Editing a minibinder against a bacterial acyl-CoA thioester hydrolase

The starting design is an 81-residue minibinder that lays its beta sheet against an acyl-CoA thioester hydrolase from Pseudomonadota. All structures and outcomes here are computed predictions, and none has been measured.

Target sequence: METLKAVAHPWLCDAMGHMNVRFYTAFFDDASSFFVGGLGGGVDQLADAHLGWADVRHVVEFREEIRSGGLLRVCTRVIKVGRTSLTFQHELTGPCGNLHATMEVVSVMFDLEKRQAVPLPDTIRTAAEHLLSQQVD

Starting binder: REKEVRDFLLDKGLVKAEDIVGINSMSTSDDTFSLLLLFKSDDDIGRVFVYKDSKKGKVSVSYRGGEAAKKIAEELKKYFN

The predicted pose of the binder on its target:
Amino acid sequence: METLKAVAHPWLCDAMGHMNVRFYTAFFDDASSFFVGGLGGGVDQLADAHLGWADVRHVVEFREEIRSGGLLRVCTRVIKVGRTSLTFQHELTGPCGNLHATMEVVSVMFDLEKRQAVPLPDTIRTAAEHLLSQQVD
Amino acid sequence: REKEVRDFLLDKGLVKAEDIVGINSMSTSDDTFSLLLLFKSDDDIGRVFVYKDSKKGKVSVSYRGGEAAKKIAEELKKYFN
């Protein structure tokens, strides 16, 4: 699933013309928010139930530097649908499909009042499981 | 749709073309639509996220990036209603 498209504008890059690492993290975080929001798990969508996502693990791998001016894509896939957690992976690619970086995320559905993990809401679970079934292709 | 939203933003003067970092949209079902706008806000990336559920008639927006992002979010909420 394509969760982010962006241009590596010169202002995102350092003096060597390579995209600054902090913007890799920014793109991945925004891709995560967009992804879970698309499942019905955005901040405003969860507010009435006092629920939120708590990221408990990020594993980032950097493969190739991004040069100024390139078109960038993030594609996100579901890795695992747990009882209280969702595991998904982002792949950041360039114009030729070359892999620049990846991030695996483990995020937990969290009751903000009780401050504890709770089961994924049925709508979010169903949407995530649907995506997972399509990815086995 | 991304082109239409881009044109709307530019026509309304809500963002400059050179400040748009990216626009992305997706649908996870026939009744849902999501849009992500990333734009330059000072020295950082501003964000507006739109979620629409046509079955429930609900449009949700969230934003990051100060008053500029808030204004864009308000206009996009109207646009998608």
């Amino acid at each position: 699933m394509e969760t982010l498209k962006a241009v590596a504008h010169p202002w995102l890059c350092d003096a060597m013309g390579h995209m600054n690492v902090r913007f890799y993290t920014a793109f991945f975080d925004d891709a995560s928010s967009f992804f879970v929001g698309g499942l019905g798990g955005g901040v405003d969508q969860l507010a009435d139930a006092h629920l939120g996502w708590a990221d408990v693990r990020h594993v980032v791998e950097f493969r190739e530097e991004i040069r100024s001016g390139g078109l960038l894509r993030v594609c996100t896939r579901v890795i695992k649908v747990g009882r209280t957690s969702l595991t998904f992976q982002h792949e950041l690619t360039g114009p030729c499909g070359n892999l620049h970086a990846t991030m695996e995320v483990v995020s937990v559905m969290f009751d903000l009042e009780k401050r504890q993990a709770v089961p994924l809401p049925d709508t979010i679970r169903t949407a995530a499981e649907h995506l997972l079934s399509q990815q086995v292709d | 749709r991304e082109k239409e939203v881009r044109d709307f933003l530019l026509d309304k003067g809500l963002v400059k073309a050179e400040d748009i970092v990216g626009i992305n949209s997706m649908s996870t079902s026939d009744d849902t639509f999501s849009l992500l706008l990333l734009f330059k806000s000072d020295d950082d990336i501003g964000r507006v996220f739109v979620y629409k559920d046509s079955k429930k008639g609900k449009v949700s927006v969230s934003y990051r990036g100060g008053e500029a992002a808030k204004k864009i979010a308000e206009e996009l909420k109207k646009y998608f209603n």

The binder's first strand runs beside the target's N-terminal strand, with backbone hydrogen bonds from binder Val21 to target Val7 and from binder Asn24 to target Glu2. Binder Leu36, Leu38, Ile45 and Phe49 cover a hydrophobic surface that includes target Leu4, Phe23, Phe27 and Phe34. Binder Glu2 forms a salt bridge with target Lys5, and binder Arg47 and Arg64 pair with target Asp30. Each step edits the incumbent, the best design so far, and is judged against it.

Q: What do K40E and D43E do together?

A: Predicted binding is sharply reduced. In the second strand, binder Glu40 rests on target Trp11 as the lysine did and adds a hydrogen bond, but binder Val21 loses that ring. Loop residue 43 gives up a faint contact with target Arg22. The added negative charge may be unwelcome, though neither edit is tested alone.

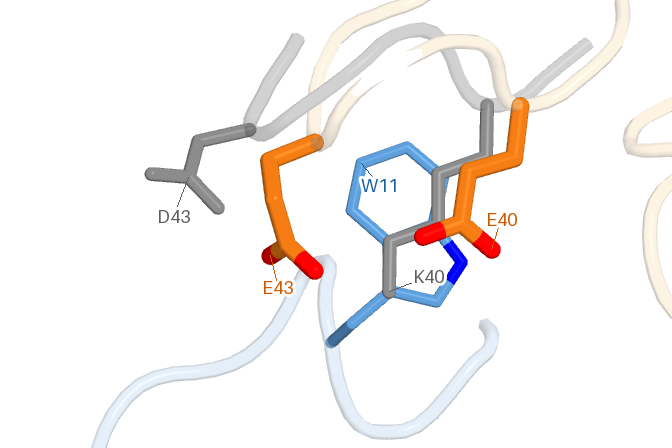
K40E and D43E near target Trp11, with old side chains in gray, new ones in orange and target residues in blue. Here and below, any dashes link polar atoms that lie close in one sampled model; the text counts only contacts that most of the models share.

Q: What about I20A, in the loop before the first strand?

A: It is predicted to be helpful, and joins the incumbent. Alanine keeps the backbone hydrogen bond to target His9, which needs no particular side chain. Elsewhere, binder Tyr51 gains a hydrogen bond to the backbone of target Ser33, while binder Arg64 loses its salt bridge. These shifts offer no clear explanation.

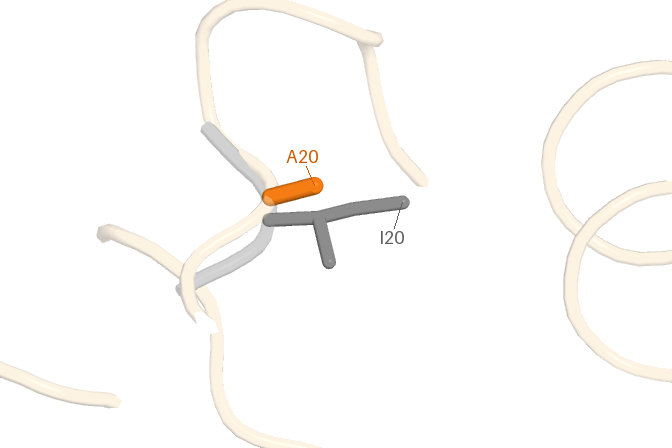
I20A, with no target residue near enough to draw.

Q: How does V21W fare?

A: The edit is predicted to be very harmful. Binder Val21 pairs its backbone with target Val7 and tucks against target Trp11. Tryptophan holds no steady contact, and the neighbouring hydrogen bond to target His9 disappears too. The large ring probably keeps the strands apart.

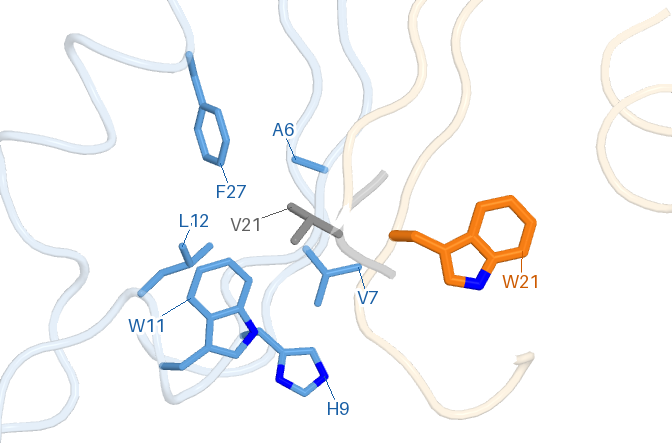
V21W beside target Val7, His9, Trp11 and Phe27.

Q: What follows from M26Q with L38R?

A: Predicted binding is greatly reduced. Binder Met26, in the first strand, lies against target Met1, Phe34 and Phe35; glutamine keeps only Phe34. In the second strand, binder Arg38 reaches target Asp30 but abandons the leucine's contact with target Phe27. Both new residues hydrogen-bond to the target's backbone, which seemingly fails to repay the lost hydrophobic packing.

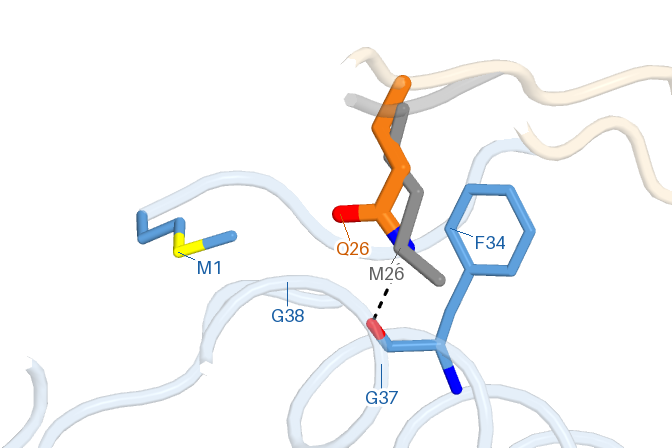
M26Q near target Met1, Phe34 and Gly38, with the old binder laid onto the new pose.

Q: And T28V with L36V?

A: The pair is predicted to be severely harmful, and the binder can no longer be placed reliably. Binder Thr28, in a loop, had hydrogen-bonded to the backbone of target Gly38, which a valine side chain cannot do. Binder Leu36 had spanned target Leu4 and Phe34, where valine may fall short. This step cannot separate the two.

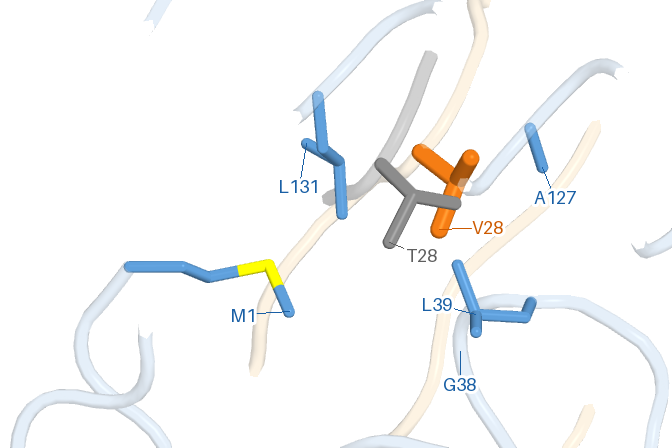
T28V among target Met1, Gly38, Leu39 and Leu131.

Q: What happens with S62M, in the fourth strand?

A: Predicted binding is essentially unchanged, so the incumbent stays. Binder Ser62 only grazes target Asp44, whereas the longer methionine lies against target Val43 and Asp44. The extra contact brings no evident benefit in this design.

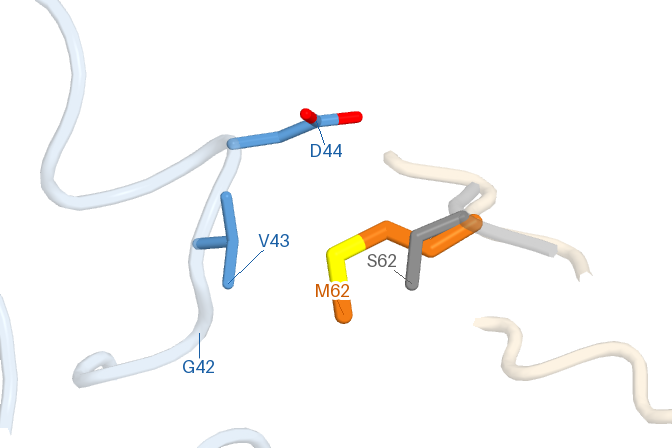
S62M beside target Gly42, Val43 and Asp44.

Q: What comes of combining E2L and R47Y?

A: Predicted binding is drastically reduced, with no dependable pose. Binder Glu2, in the first helix, had paired with target Lys5, and binder Arg47, in the third strand, with target Asp30. Uncharged replacements can make neither salt bridge, a likely cause, though their shares are unknown.

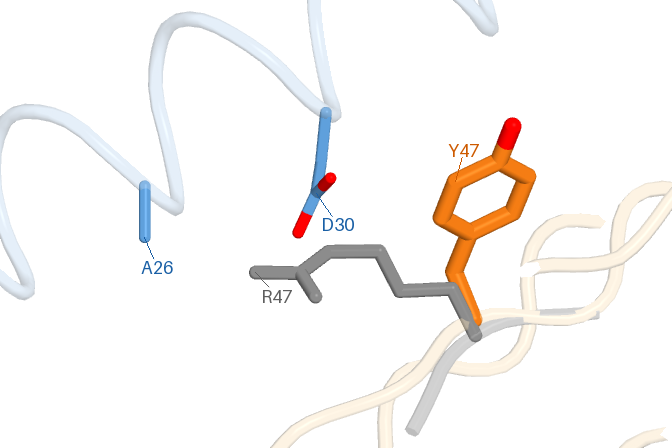
R47Y near target Ala26 and Asp30, with the variant laid onto the earlier design's pose.

Q: How do L35N and I45Y turn out?

A: They are predicted to be highly harmful, leaving the binder's position uncertain. Binder Ile45 had nestled among target Leu12, Phe23 and Phe27, where tyrosine may be too bulky. Binder Leu35 scarcely meets the target, so asparagine there might instead unsettle the binder's own sheet.

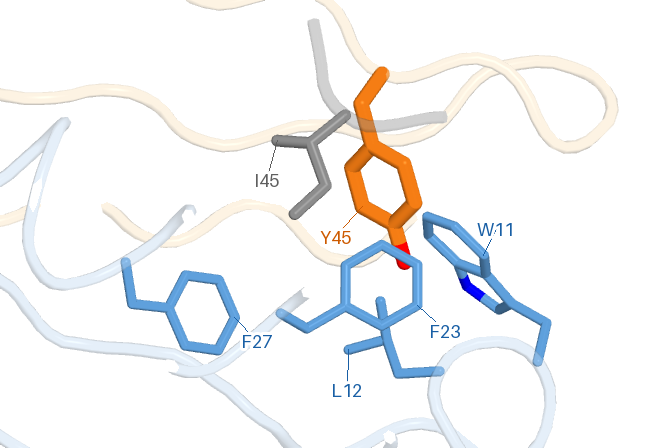
I45Y among target Trp11, Leu12, Phe23 and Phe27, with the variant laid onto the earlier design's pose.

Q: What is the effect of V61A?

A: A large reduction in binding is predicted. Binder Val61, in the fourth strand, merely brushes target Asp44, and alanine makes no steady contact. So small a loss hardly explains the result. Valine suits beta strands and may be supporting the fold.

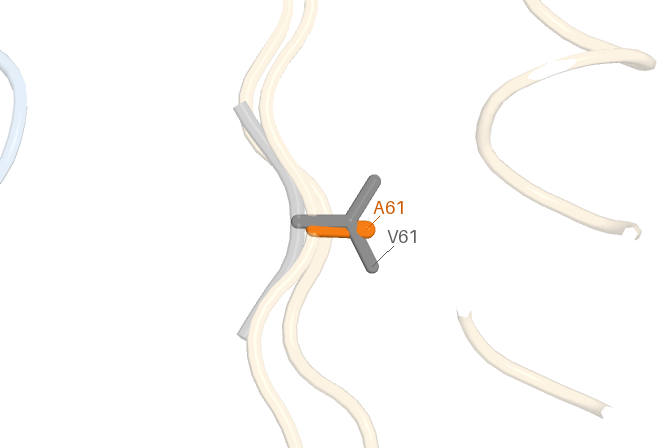
V61A, with the old binder laid onto the new pose and no target residue near enough to draw.

Q: What if T28V is paired with Y51F?

A: Predicted binding is improved, and both edits are carried forward. Binder Val28 gives up threonine's hydrogen bond but keeps target Met1, Gly38 and Leu39 and adds Leu131, a nonpolar setting that suits it. In the third strand, binder Phe51 sheds the hydroxyl's bond to target Ser33 while still covering target Phe34, Gly37, Gly38 and Gln45. The credit cannot be divided, but valine's acceptance here casts suspicion on L36V in the earlier pairing.

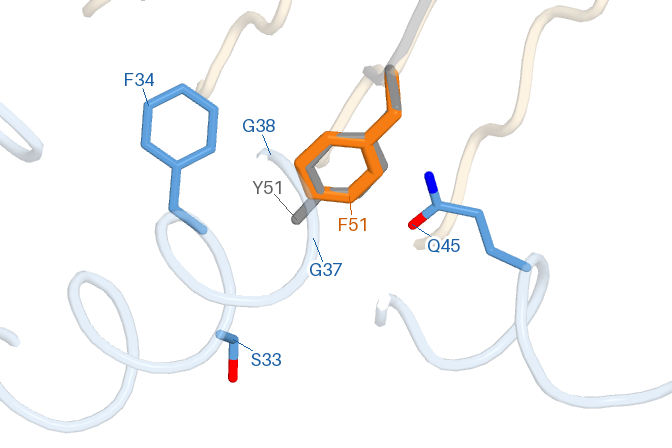
Y51F against target Ser33, Phe34, Gly37, Gly38 and Gln45.

Q: Where do L36M and I45L lead?

A: They are predicted to be harmless, but do not displace the incumbent. Binder Met36 keeps target Leu4 and Phe34 and adds Asp30. Binder Leu45 retains target Phe27 but lets go of Leu12 and Phe23, while binder Arg64 regains its salt bridge. Gains and losses may cancel.

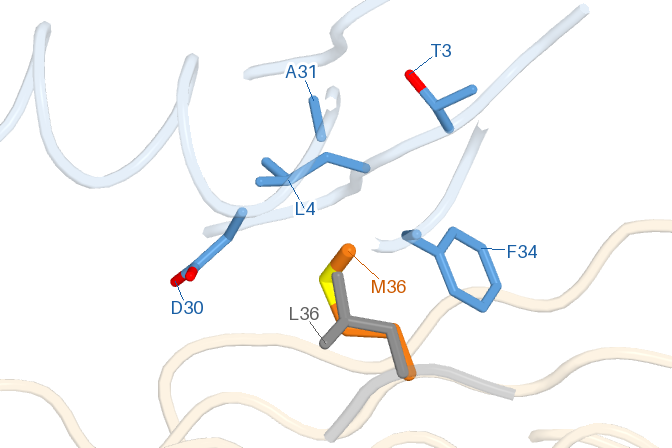
L36M near target Leu4, Asp30 and Phe34.

Q: What do I23Q and D44L bring?

A: Binding is predicted to be much reduced, and no trustworthy pose emerges. Binder Asp44, opening the third strand, had formed a salt bridge with target Arg22 that leucine cannot make. Binder Ile23 had only skimmed target Lys5, but may brace the first strand. Either loss could matter.

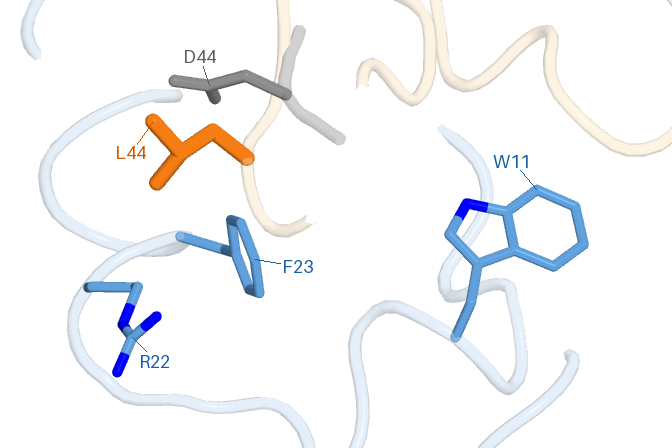
D44L near target Trp11, Arg22 and Phe23.

Q: How does S29V do alongside S62M?

A: The pair is predicted to be helpful and enters the incumbent. In the loop, binder Ser29 has no steady contact, while valine lightly touches target Gly38 and Ala127. Binder Met62 again meets target Val43 and Asp44. Its earlier neutral showing hints that the valine contributes, but the background has changed and S29V is never tried alone.

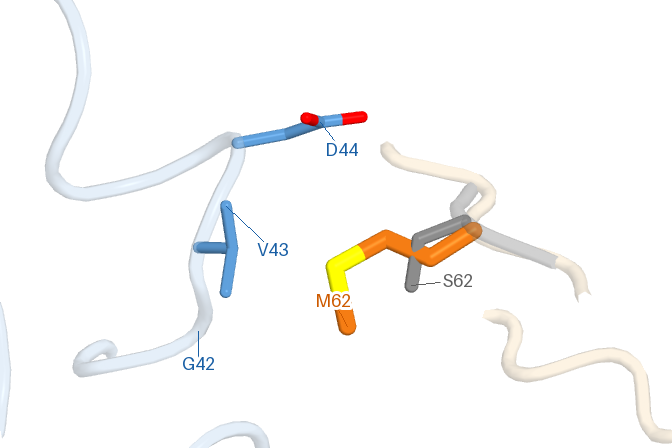
S62M next to target Gly42, Val43 and Asp44.

Q: What results from M26F with L38I?

A: Predicted binding is steeply reduced. Binder Phe26 adds target Phe35 and Gly38 to methionine's partners, and binder Ile38 keeps target Leu4 and Phe27. However, binder Val28 loses target Met1 and Gly38, and binder Ile45 loses target Leu12. The rigid ring may displace the nearby loop, or isoleucine's branching may fit poorly.

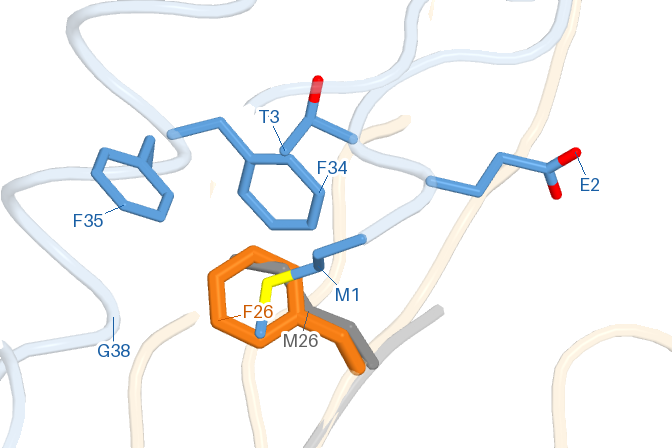
M26F among target Met1, Phe34, Phe35 and Gly38.

Q: And S25T, in the first strand?

A: It is predicted to be harmful, though less so than the other setbacks. Binder Ser25 lightly touches target Glu2 and Phe34, and threonine keeps only the latter. The added methyl may disturb the strand's fit, but the contacts say little.

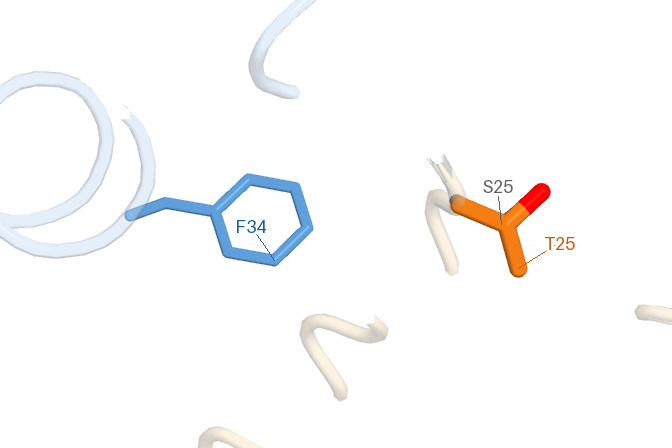
S25T beside target Phe34.

Q: What happens when V21L accompanies S34R?

A: The combination is predicted to be very harmful, with no convincing placement. Binder Val21 had fitted against target Ala6 and Trp11, and binder Ser34 against target Phe34. Both replacements are larger. Crowding at position 21 would agree with the tryptophan result, but a charged arginine beside the target's ring could also be responsible.

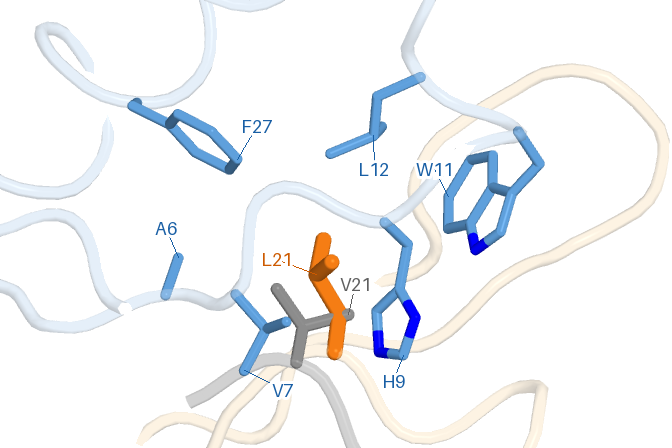
V21L near target Ala6, Val7, Trp11 and Phe27.

Q: How do L38S and M62K fare?

A: Predicted binding is heavily reduced, and the pose becomes unreliable. Binder Leu38 had bridged target Leu4 and Phe27, where small, polar serine probably leaves a gap. Lysine at binder position 62 might pair with target Asp44, but would also put charge beside target Val43. Their separate effects are unresolved.

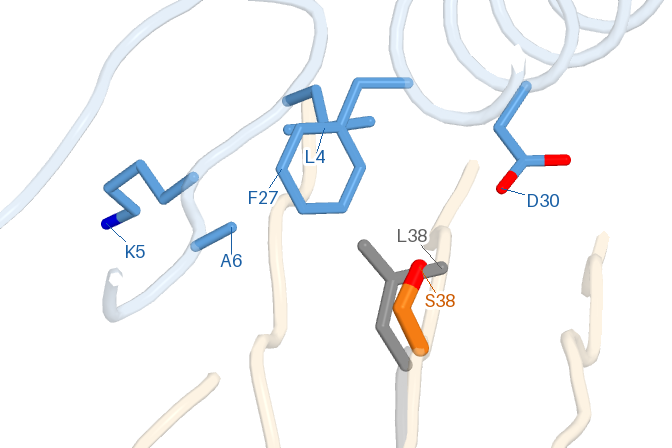
L38S near target Leu4, Phe27 and Asp30, with the variant laid onto the earlier design's pose.

The best design overall carries I20A, T28V, S29V, Y51F and S62M. Its predicted binding is greatly improved over the start, and its interface is modelled with confidence.

Final binder: REKEVRDFLLDKGLVKAEDAVGINSMSVVDDTFSLLLLFKSDDDIGRVFVFKDSKKGKVSVMYRGGEAAKKIAEELKKYFN

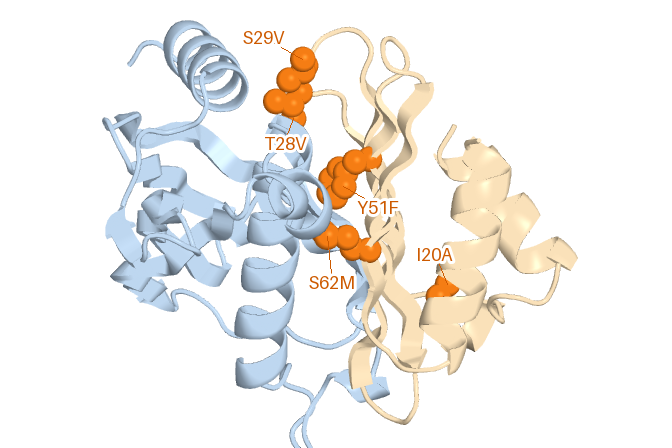
The final complex, with the target in pale blue, the binder in pale orange and side chains that differ from the start as orange spheres.

For this target, the predictions favor a binder strand paired with the target's N-terminal strand, with alanine at binder position 20, compact valine at 21 and serine at 25. They favor flexible or aliphatic side chains over the target's hydrophobic surface: binder Met26, Leu36, Leu38 and Ile45, with Met36 and Leu45 acceptable together. Binder Phe49 and Phe51 cover the helix around target Phe34, and nonpolar Val28, Val29 and Met62 suit the margins.

The predictions also favor keeping binder Glu2, Asp44 and Arg47 opposite target Lys5, Arg22 and Asp30, and Lys40 on target Trp11, although each was replaced only alongside another edit. They argue against bulk at binder position 21 and against trimming Val61, and more tentatively against rings at 26 or 45, shortening 36, and polar residues at 26 or 38. An added contact or hydrogen bond is not enough, by itself, to improve predicted binding.